# Side-chain swaps in a minibinder against a bacterial STAS domain-containing protein

Target sequence: MIILNFAHPLTAEQRAQIEALTGEPVDQVITVGVHFDNAQPFLPQLEALMAQIPLDAETWQTASILVNPPSLNFITALLLAELHGRMGYFPPIIRLRPLNTVPPRYEVAEILNLNAVREAARARRYRG

Starting binder sequence: NSRERFRRIVKRLIRIYANGMSEEDLENALGFVKKMEDEKFKKEALKVYEIIKKLMEERRKRQ

Here is the predicted structure of the unmutated complex.
Amino acid sequence: MIILNFAHPLTAEQRAQIEALTGEPVDQVITVGVHFDNAQPFLPQLEALMAQIPLDAETWQTASILVNPPSLNFITALLLAELHGRMGYFPPIIRLRPLNTVPPRYEVAEILNLNAVREAARARRYRG
Amino acid sequence: NSRERFRRIVKRLIRIYANGMSEEDLENALGFVKKMEDEKFKKEALKVYEIIKKLMEERRKRQ
């Protein structure tokens, strides 16, 4: 499995949690810094972000990809649309949850299967 | 190498059906099958392609 990480680096504990939740080994983590200029249009900045990811068209379509999304909601929305276009379906995403610790730490709470959400919603359209 | 590529391509074919993807996606994935160098794996991937194609056609007829 390949993790595309658009947020803070994943800890060894978080990678172990991901392997436990998915039942798959983490073969690669690609970490990409996300620093959009809010004063400029986002689409050219998304193009620049995507250019940093060293995956070819076949790998986008055939690999098992898990995404840790960026913090800004607008960037995440654009990114998910772009990834669906490249992959043909929505990749699953990581949900991190804060722990009540000092210093603050985050655990992997769940893997959200966005494509399953999409398909369930589509099924309701046809029944009703 | 060849085994890993085979597994990835077969997994793609299965996902196309399971995720409600398009016939265009299926034809593109056939392109990956045709580029495979190992003839035994290519033959097996073609069998999976034909099964997925049939399942997608049956689903379309029911809709």

Every structure and every effect on binding described here came from computation rather than experiment.

## Round 1: arginine 8 to glutamine, lysine 11 to serine, asparagine 19 to leucine, phenylalanine 32 to asparagine

Introducing these swaps gave much looser predicted binding. In the starting design, binder Arg8 rested on target Thr62, Lys11 bonded to target Glu24 and Ser64, Asn19 met target Tyr89 and Asn115, and Phe32 covered target Glu58, Gln61 and Thr62. The variant could not be placed reliably, and no single swap could be blamed. The starting design remained the template, the best design so far, on which new swaps were made.

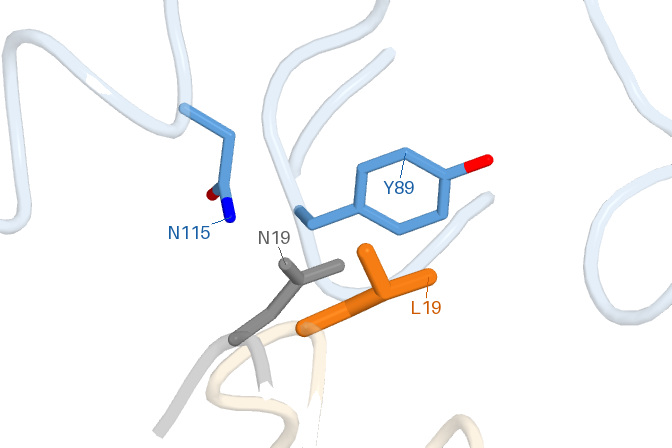
Binder asparagine 19 to leucine near target Tyr89 and Asn115, with the old side chain gray, the new one orange and target residues blue. These views use one predicted model apiece and draw its polar contacts as dashes; the description keeps to bonds found in a majority of the models.

## Round 2: phenylalanine 32 to leucine

The leucine variant was predicted to bind worse than the template. On the binder's second helix, Phe32 had lain against target Glu58, Gln61 and Thr62. Leucine kept the hydrophobic character but may have lacked the ring's breadth; no dependable complex emerged to confirm this.

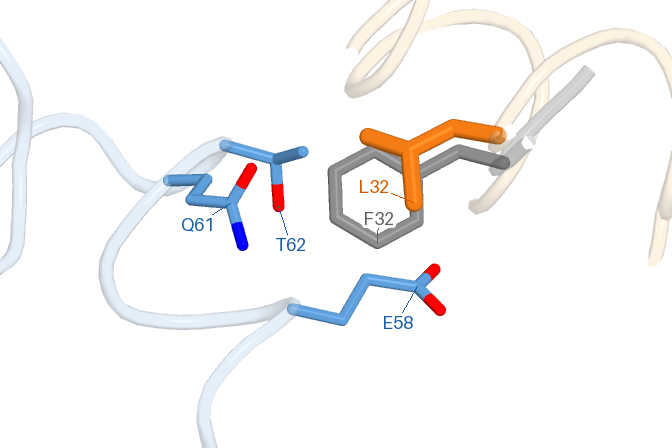
Binder phenylalanine 32 to leucine, with target Glu58, Gln61 and Thr62.

## Round 3: lysine 11 to glutamate

Against the template, this swap was predicted to leave a far poorer binder. Lys11, on the binder's first helix, had formed a salt bridge with target Glu24 and a hydrogen bond with Ser64. The variant's placement was uncertain, but reversing the charge plausibly turned attraction into repulsion.

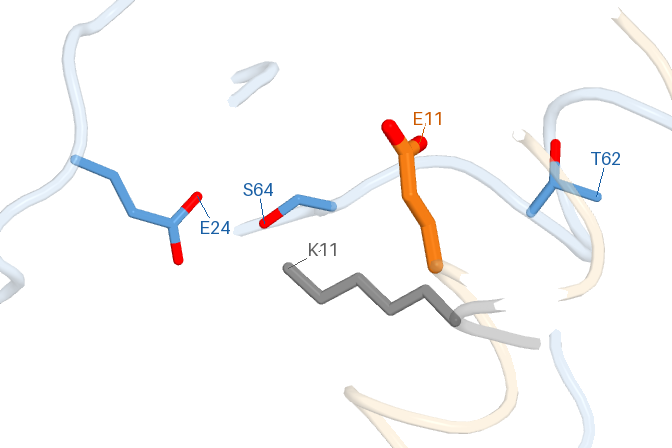
Binder lysine 11 to glutamate, with target Glu24, Thr62 and Ser64.

## Round 4: lysine 11 to arginine, arginine 15 to tryptophan, asparagine 28 to histidine, phenylalanine 32 to histidine

With these swaps, the binder ended up much weaker in the prediction. Binder Arg15 had hydrogen-bonded to the backbone of target Thr62 and Ala63, and binder Asn28 to target Gln61. Tryptophan probably could not reproduce arginine's fan of hydrogen-bond donors, though four changes and an unsettled complex left the cause open.

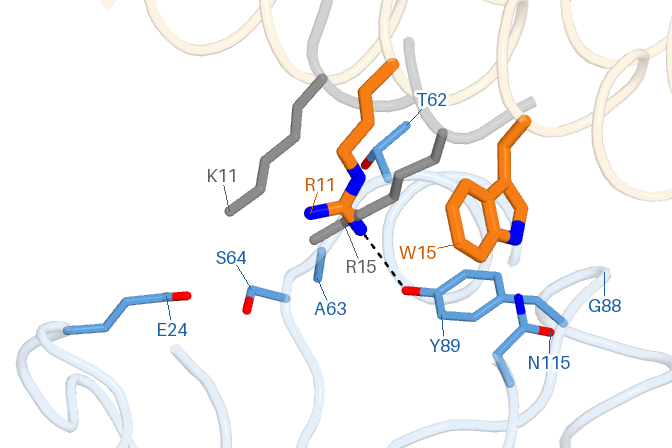
Binder arginine 15 to tryptophan and lysine 11 to arginine, near target Glu24, Thr62, Ala63, Ser64 and Tyr89.

## Round 5: arginine 12 to lysine, methionine 21 to glutamate, serine 22 to aspartate, glycine 31 to serine

This variant was computed to bind less tightly than the template. Binder Arg12 had bonded to the backbone of target Gln61 and Met87, while Met21, in the binder's loop, lay on target Gly88 and Tyr89. Binder Ser22 and Gly31 had no lasting contacts. A charge at position 21 may have been unwelcome, but no trustworthy structure showed it.

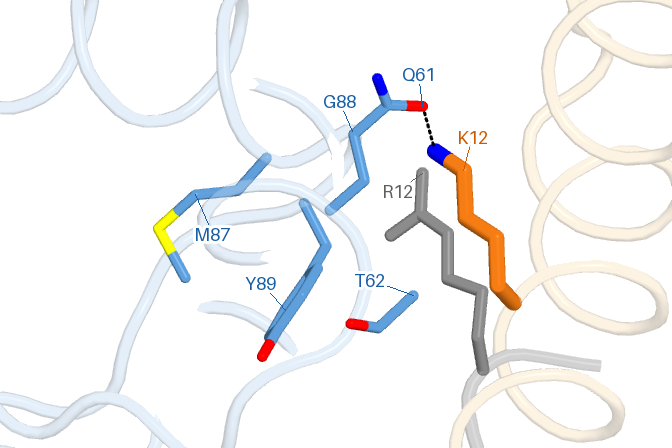
Binder arginine 12 to lysine, near target Gln61, Thr62, Met87 and Tyr89.

## Round 6: methionine 21 to glutamine

Computationally, the binder carrying Gln21 bound unfavorably compared with the template. The swap put a polar amide of similar length where methionine had touched target Gly88 and Tyr89. Its new contacts could not be established, so the reason stayed unclear.

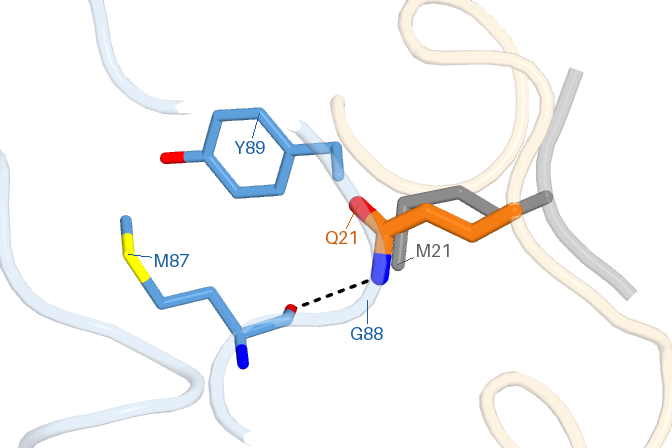
Binder methionine 21 to glutamine, with target Met87, Gly88 and Tyr89.

## Round 7: arginine 5 to glutamate

Introducing glutamate here gave far looser predicted binding. Arg5, early in the binder's first helix, had made a salt bridge with target Glu58. No convincing complex was found, and the likely explanation was repulsion between two facing carboxylates.

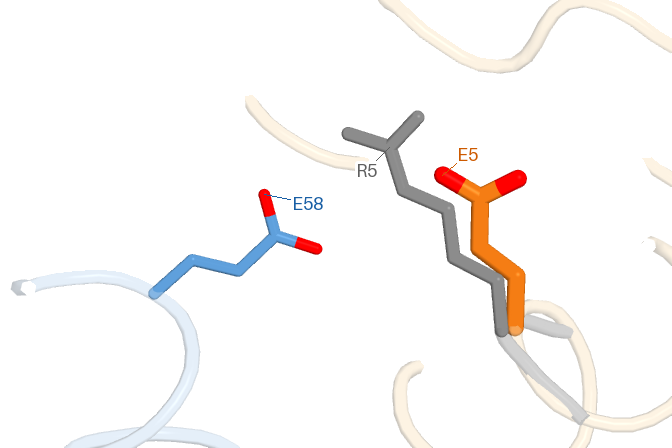
Binder arginine 5 to glutamate beside target Glu58, with the variant overlaid on the template's pose.

## Round 8: arginine 8 to asparagine, lysine 11 to arginine, arginine 12 to serine, methionine 21 to valine

This variant was expected to bind worse than the template. Binder Asn8 and Ser12 still touched target Thr62, and Ser12 kept the bond to the backbone of target Gln61 but not Met87. Binder Arg11 lacked the salt bridge to target Glu24 despite keeping the charge, and Val21 only grazed target Gly88.

Elsewhere, the backbone of binder Asp25 gained a hydrogen bond to target Gln61. However, binder Arg15 lost its bond to target Thr62, and binder Asn19 its packing against target Tyr89 and Asn115. The losses apparently outweighed the gain.

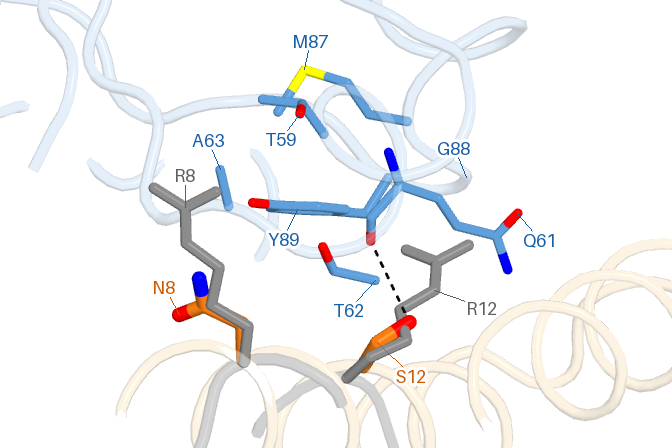
Binder arginine 12 to serine and arginine 8 to asparagine, near target Gln61, Thr62 and Met87.

## Round 9: methionine 21 to valine

Valine alone was predicted to leave a far poorer binder than the template. Short and branched, it may have failed to reach target Tyr89, although its position was unresolved. The milder loss in round 8, which included this swap, suggested that its cost depended on the other residues.

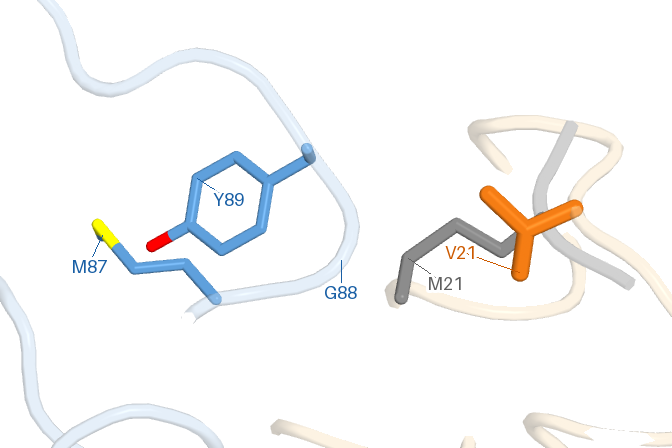
Binder methionine 21 to valine, with target Met87, Gly88 and Tyr89.

## Round 10: lysine 11 to arginine, arginine 12 to proline, asparagine 19 to glutamate, phenylalanine 32 to alanine

After these swaps, the modelled binder ended up much weaker. Proline could have disturbed the first helix, alanine removed the ring covering target Gln61, and glutamate replaced an amide that had bonded to target Asn115. With no reliable complex, these possibilities could not be separated.

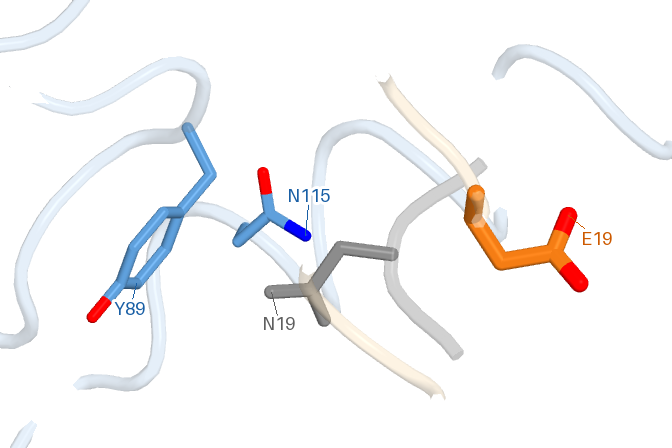
Binder asparagine 19 to glutamate near target Tyr89 and Asn115, overlaid on the template's pose.

## Round 11: isoleucine 9 to lysine, lysine 11 to tyrosine, arginine 12 to asparagine, arginine 15 to threonine

This variant was computed to bind far less tightly than the template. Binder Ile9 had only brushed target Glu58, but the other three residues had made polar bonds to the target. Asparagine and threonine were perhaps too short to reach its backbone as the arginines had; the variant's own contacts were uncertain.

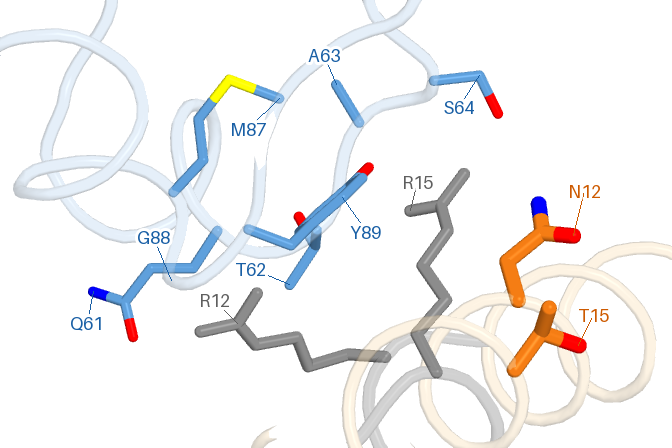
Binder arginine 12 to asparagine and arginine 15 to threonine near target Gln61, Thr62, Ala63 and Tyr89, overlaid on the template's pose.

## Round 12: arginine 8 to tyrosine, arginine 12 to serine, asparagine 19 to glutamine, asparagine 28 to serine

Computationally, this binder compared very unfavorably with the template. All the new side chains could form hydrogen bonds, but their altered reach may have mismatched target Gln61, Thr62 and Asn115. No clear binding arrangement was available to test that idea.

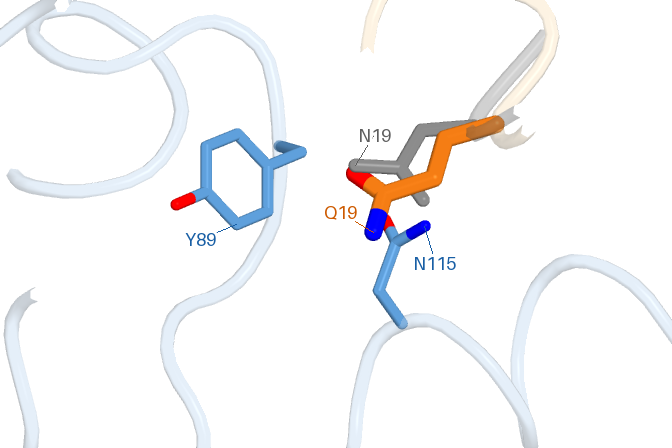
Binder asparagine 19 to glutamine near target Tyr89 and Asn115, overlaid on the template's pose.

## Round 13: arginine 8 to glutamine

Introducing this swap alone gave looser predicted binding. Binder Arg8 had leaned on target Thr62, and glutamine offered a shorter, uncharged side chain. Either difference could have mattered, and the variant's placement was too doubtful to decide.

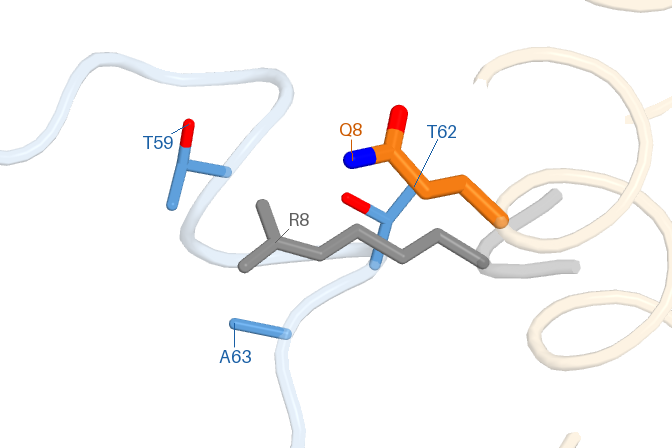
Binder arginine 8 to glutamine, with target Thr59, Thr62 and Ala63.

## Round 14: arginine 8 to methionine

The methionine variant was also expected to bind worse, so the starting design stayed the template. Its fit against target Thr62 was unresolved. Since polar and hydrophobic replacements both lost ground, arginine's charge or reach probably contributed more than its simple packing suggested.

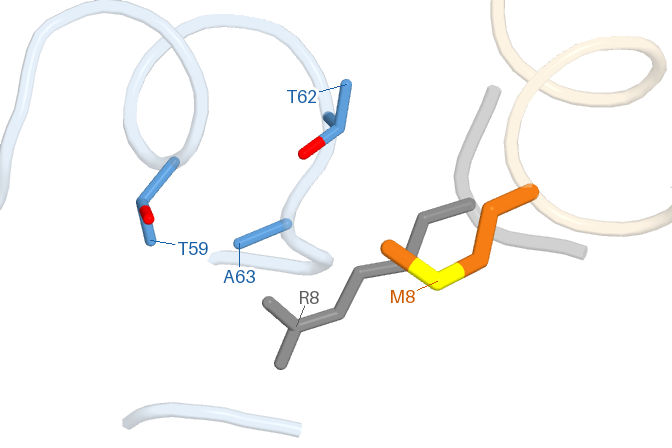
Binder arginine 8 to methionine, with target Thr59, Thr62 and Ala63.

## Round 15: arginine 5 to tyrosine

This swap was predicted to leave a better binder, which became the template. Binder Tyr5 replaced the salt bridge to target Glu58 with a hydrogen bond and packing. Meanwhile, binder Lys35 gained a salt bridge to that glutamate, and binder Arg8 a hydrogen bond to target Thr62. Read alongside round 7, this suggested that position 5 needed to complement target Glu58 but did not need a charge.

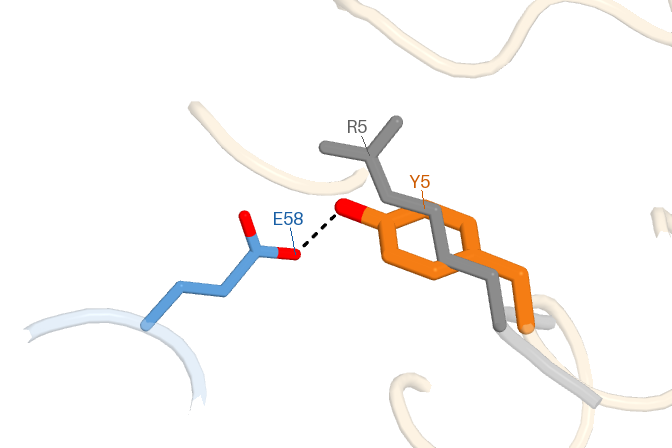
Binder arginine 5 to tyrosine, with target Glu58.

## Round 16: methionine 21 to glutamine

With glutamine swapped into the Tyr5 template, the binder ended up much weaker in the prediction and was set aside. As in round 6, no dependable complex emerged. Methionine's packing on target Gly88 and Tyr89 seemed hard to replace in either background.

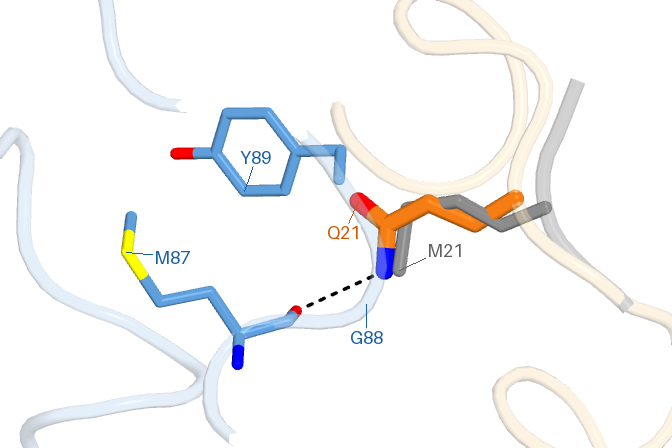
Binder methionine 21 to glutamine, with target Met87, Gly88 and Tyr89.

## Round 17: tyrosine 5 to arginine, methionine 21 to glutamine, serine 22 to threonine, alanine 29 to isoleucine

This variant was computed to bind far more tightly, and all four swaps entered the template. Binder Arg5 restored its salt bridge with target Glu58, Gln21 settled against target Gly88 and Tyr89, and Ile29 reached target Gln61, where alanine had made no lasting contact. Binder Thr22 stayed off the interface.

Binder Arg12 traded its bond to the backbone of target Met87 for one to that of Ala63, and both packed against and bonded to target Tyr89. Binder Arg8 and Lys11 lost their hydrogen bonds to target Thr62 and Ser64, respectively.

Glutamine 21 had twice been unfavorable alone, so context evidently mattered. The added packing of Ile29 was a plausible contributor, but no variant isolated it.

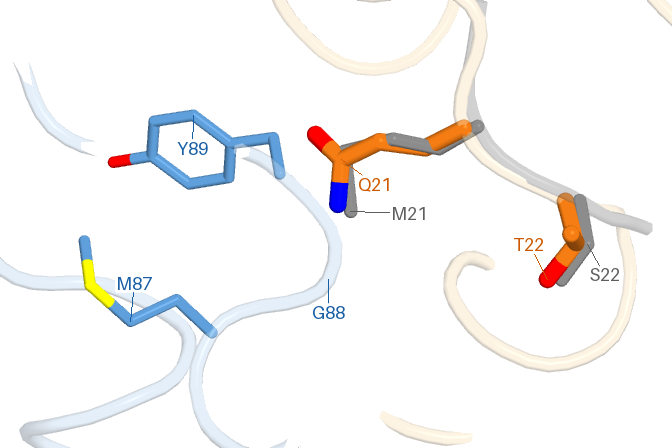
Binder methionine 21 to glutamine and serine 22 to threonine, with target Met87, Gly88 and Tyr89.

## Round 18: arginine 12 to alanine

Computationally, the binder carrying Ala12 bound favorably compared with the template and replaced it. Alanine still touched target Thr62 but gave up arginine's bonds to target Gln61, Ala63 and Tyr89. In exchange, binder Arg15 gained a bond to the backbone of target Thr62 and packing on Tyr89, while binder Asn19 gained packing on target Asn115.

A small, helix-favoring residue may have let these neighbors settle closer. Earlier replacements at position 12 had all come with other swaps on a different template, so they had never shown arginine to be essential.

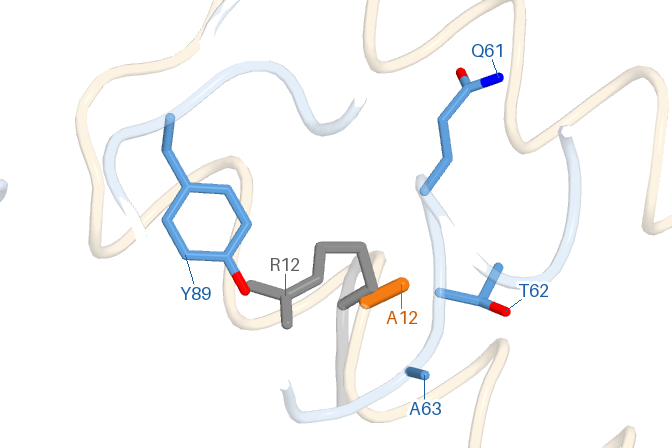
Binder arginine 12 to alanine, with target Gln61, Thr62, Ala63 and Tyr89.

## Round 19: isoleucine 16 to valine, glutamine 21 to methionine, asparagine 28 to arginine, isoleucine 29 to alanine

Introducing these swaps gave much looser predicted binding, and none was kept. Binder Met21 preserved the packing on target Gly88 and Tyr89 but lacked the hydrogen bond that the template's Gln21 made to the Gly88 backbone. Binder Ala29 no longer reached target Gln61, although Arg28 still bonded to it. Binder position 16 made no consistent contact either way. The losses at positions 21 and 29 were the likeliest causes, though neither was tested separately here.

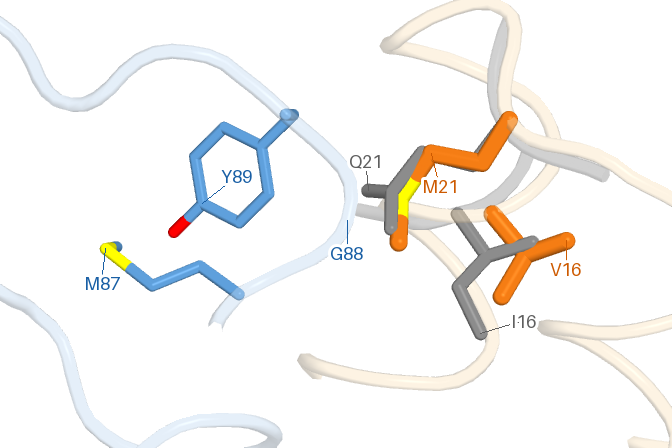
Binder glutamine 21 to methionine and isoleucine 16 to valine, with target Met87, Gly88 and Tyr89.

## The final design and what the predictions favored

The best design came from round 18 and was predicted to bind far better than the start, with a confidently modelled interface. It carried arginine 12 to alanine, methionine 21 to glutamine, serine 22 to threonine and alanine 29 to isoleucine.

Final binder sequence: NSRERFRRIVKALIRIYANGQTEEDLENILGFVKKMEDEKFKKEALKVYEIIKKLMEERRKRQ

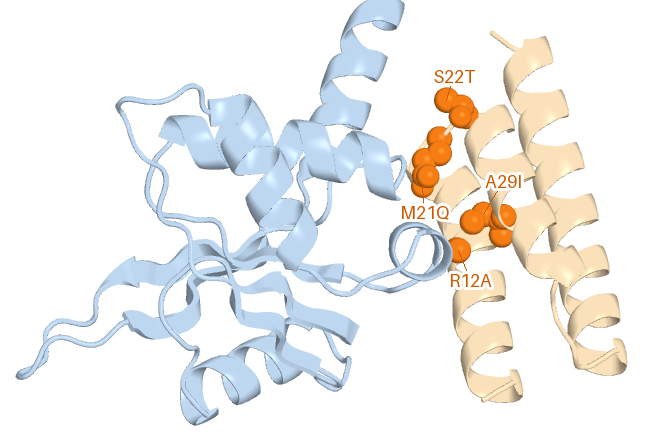
The final complex, with the target pale blue, the binder pale orange and side chains that differ from the start as orange spheres.

The predictions favored a binder that covered target Glu58, Gln61, Thr62 and Ala63 while reaching Gly88, Tyr89 and Asn115. On the binder's first helix, that meant arginine or tyrosine at position 5 to partner target Glu58, arginine at 8 against target Thr62, and arginine at 15 to bond to the target backbone and Tyr89. Alanine suited position 12 in the final background, and Asn19 lay against target Tyr89 and Asn115.

On the binder's second helix, the favored set was polar Asn28, hydrophobic Ile29 and aromatic Phe32, gathered around target Gln61. Loop position 21 did best with a long side chain on target Gly88 and Tyr89, with glutamine favored only alongside Thr22 and Ile29.

The predictions argued against glutamate at binder positions 5 and 11, which faced target acids, and against leucine at 32, valine at 21, and glutamine or methionine at 8. They also favored judging each side chain among its neighbors, since giving up bonds at one position could accompany a better fit overall.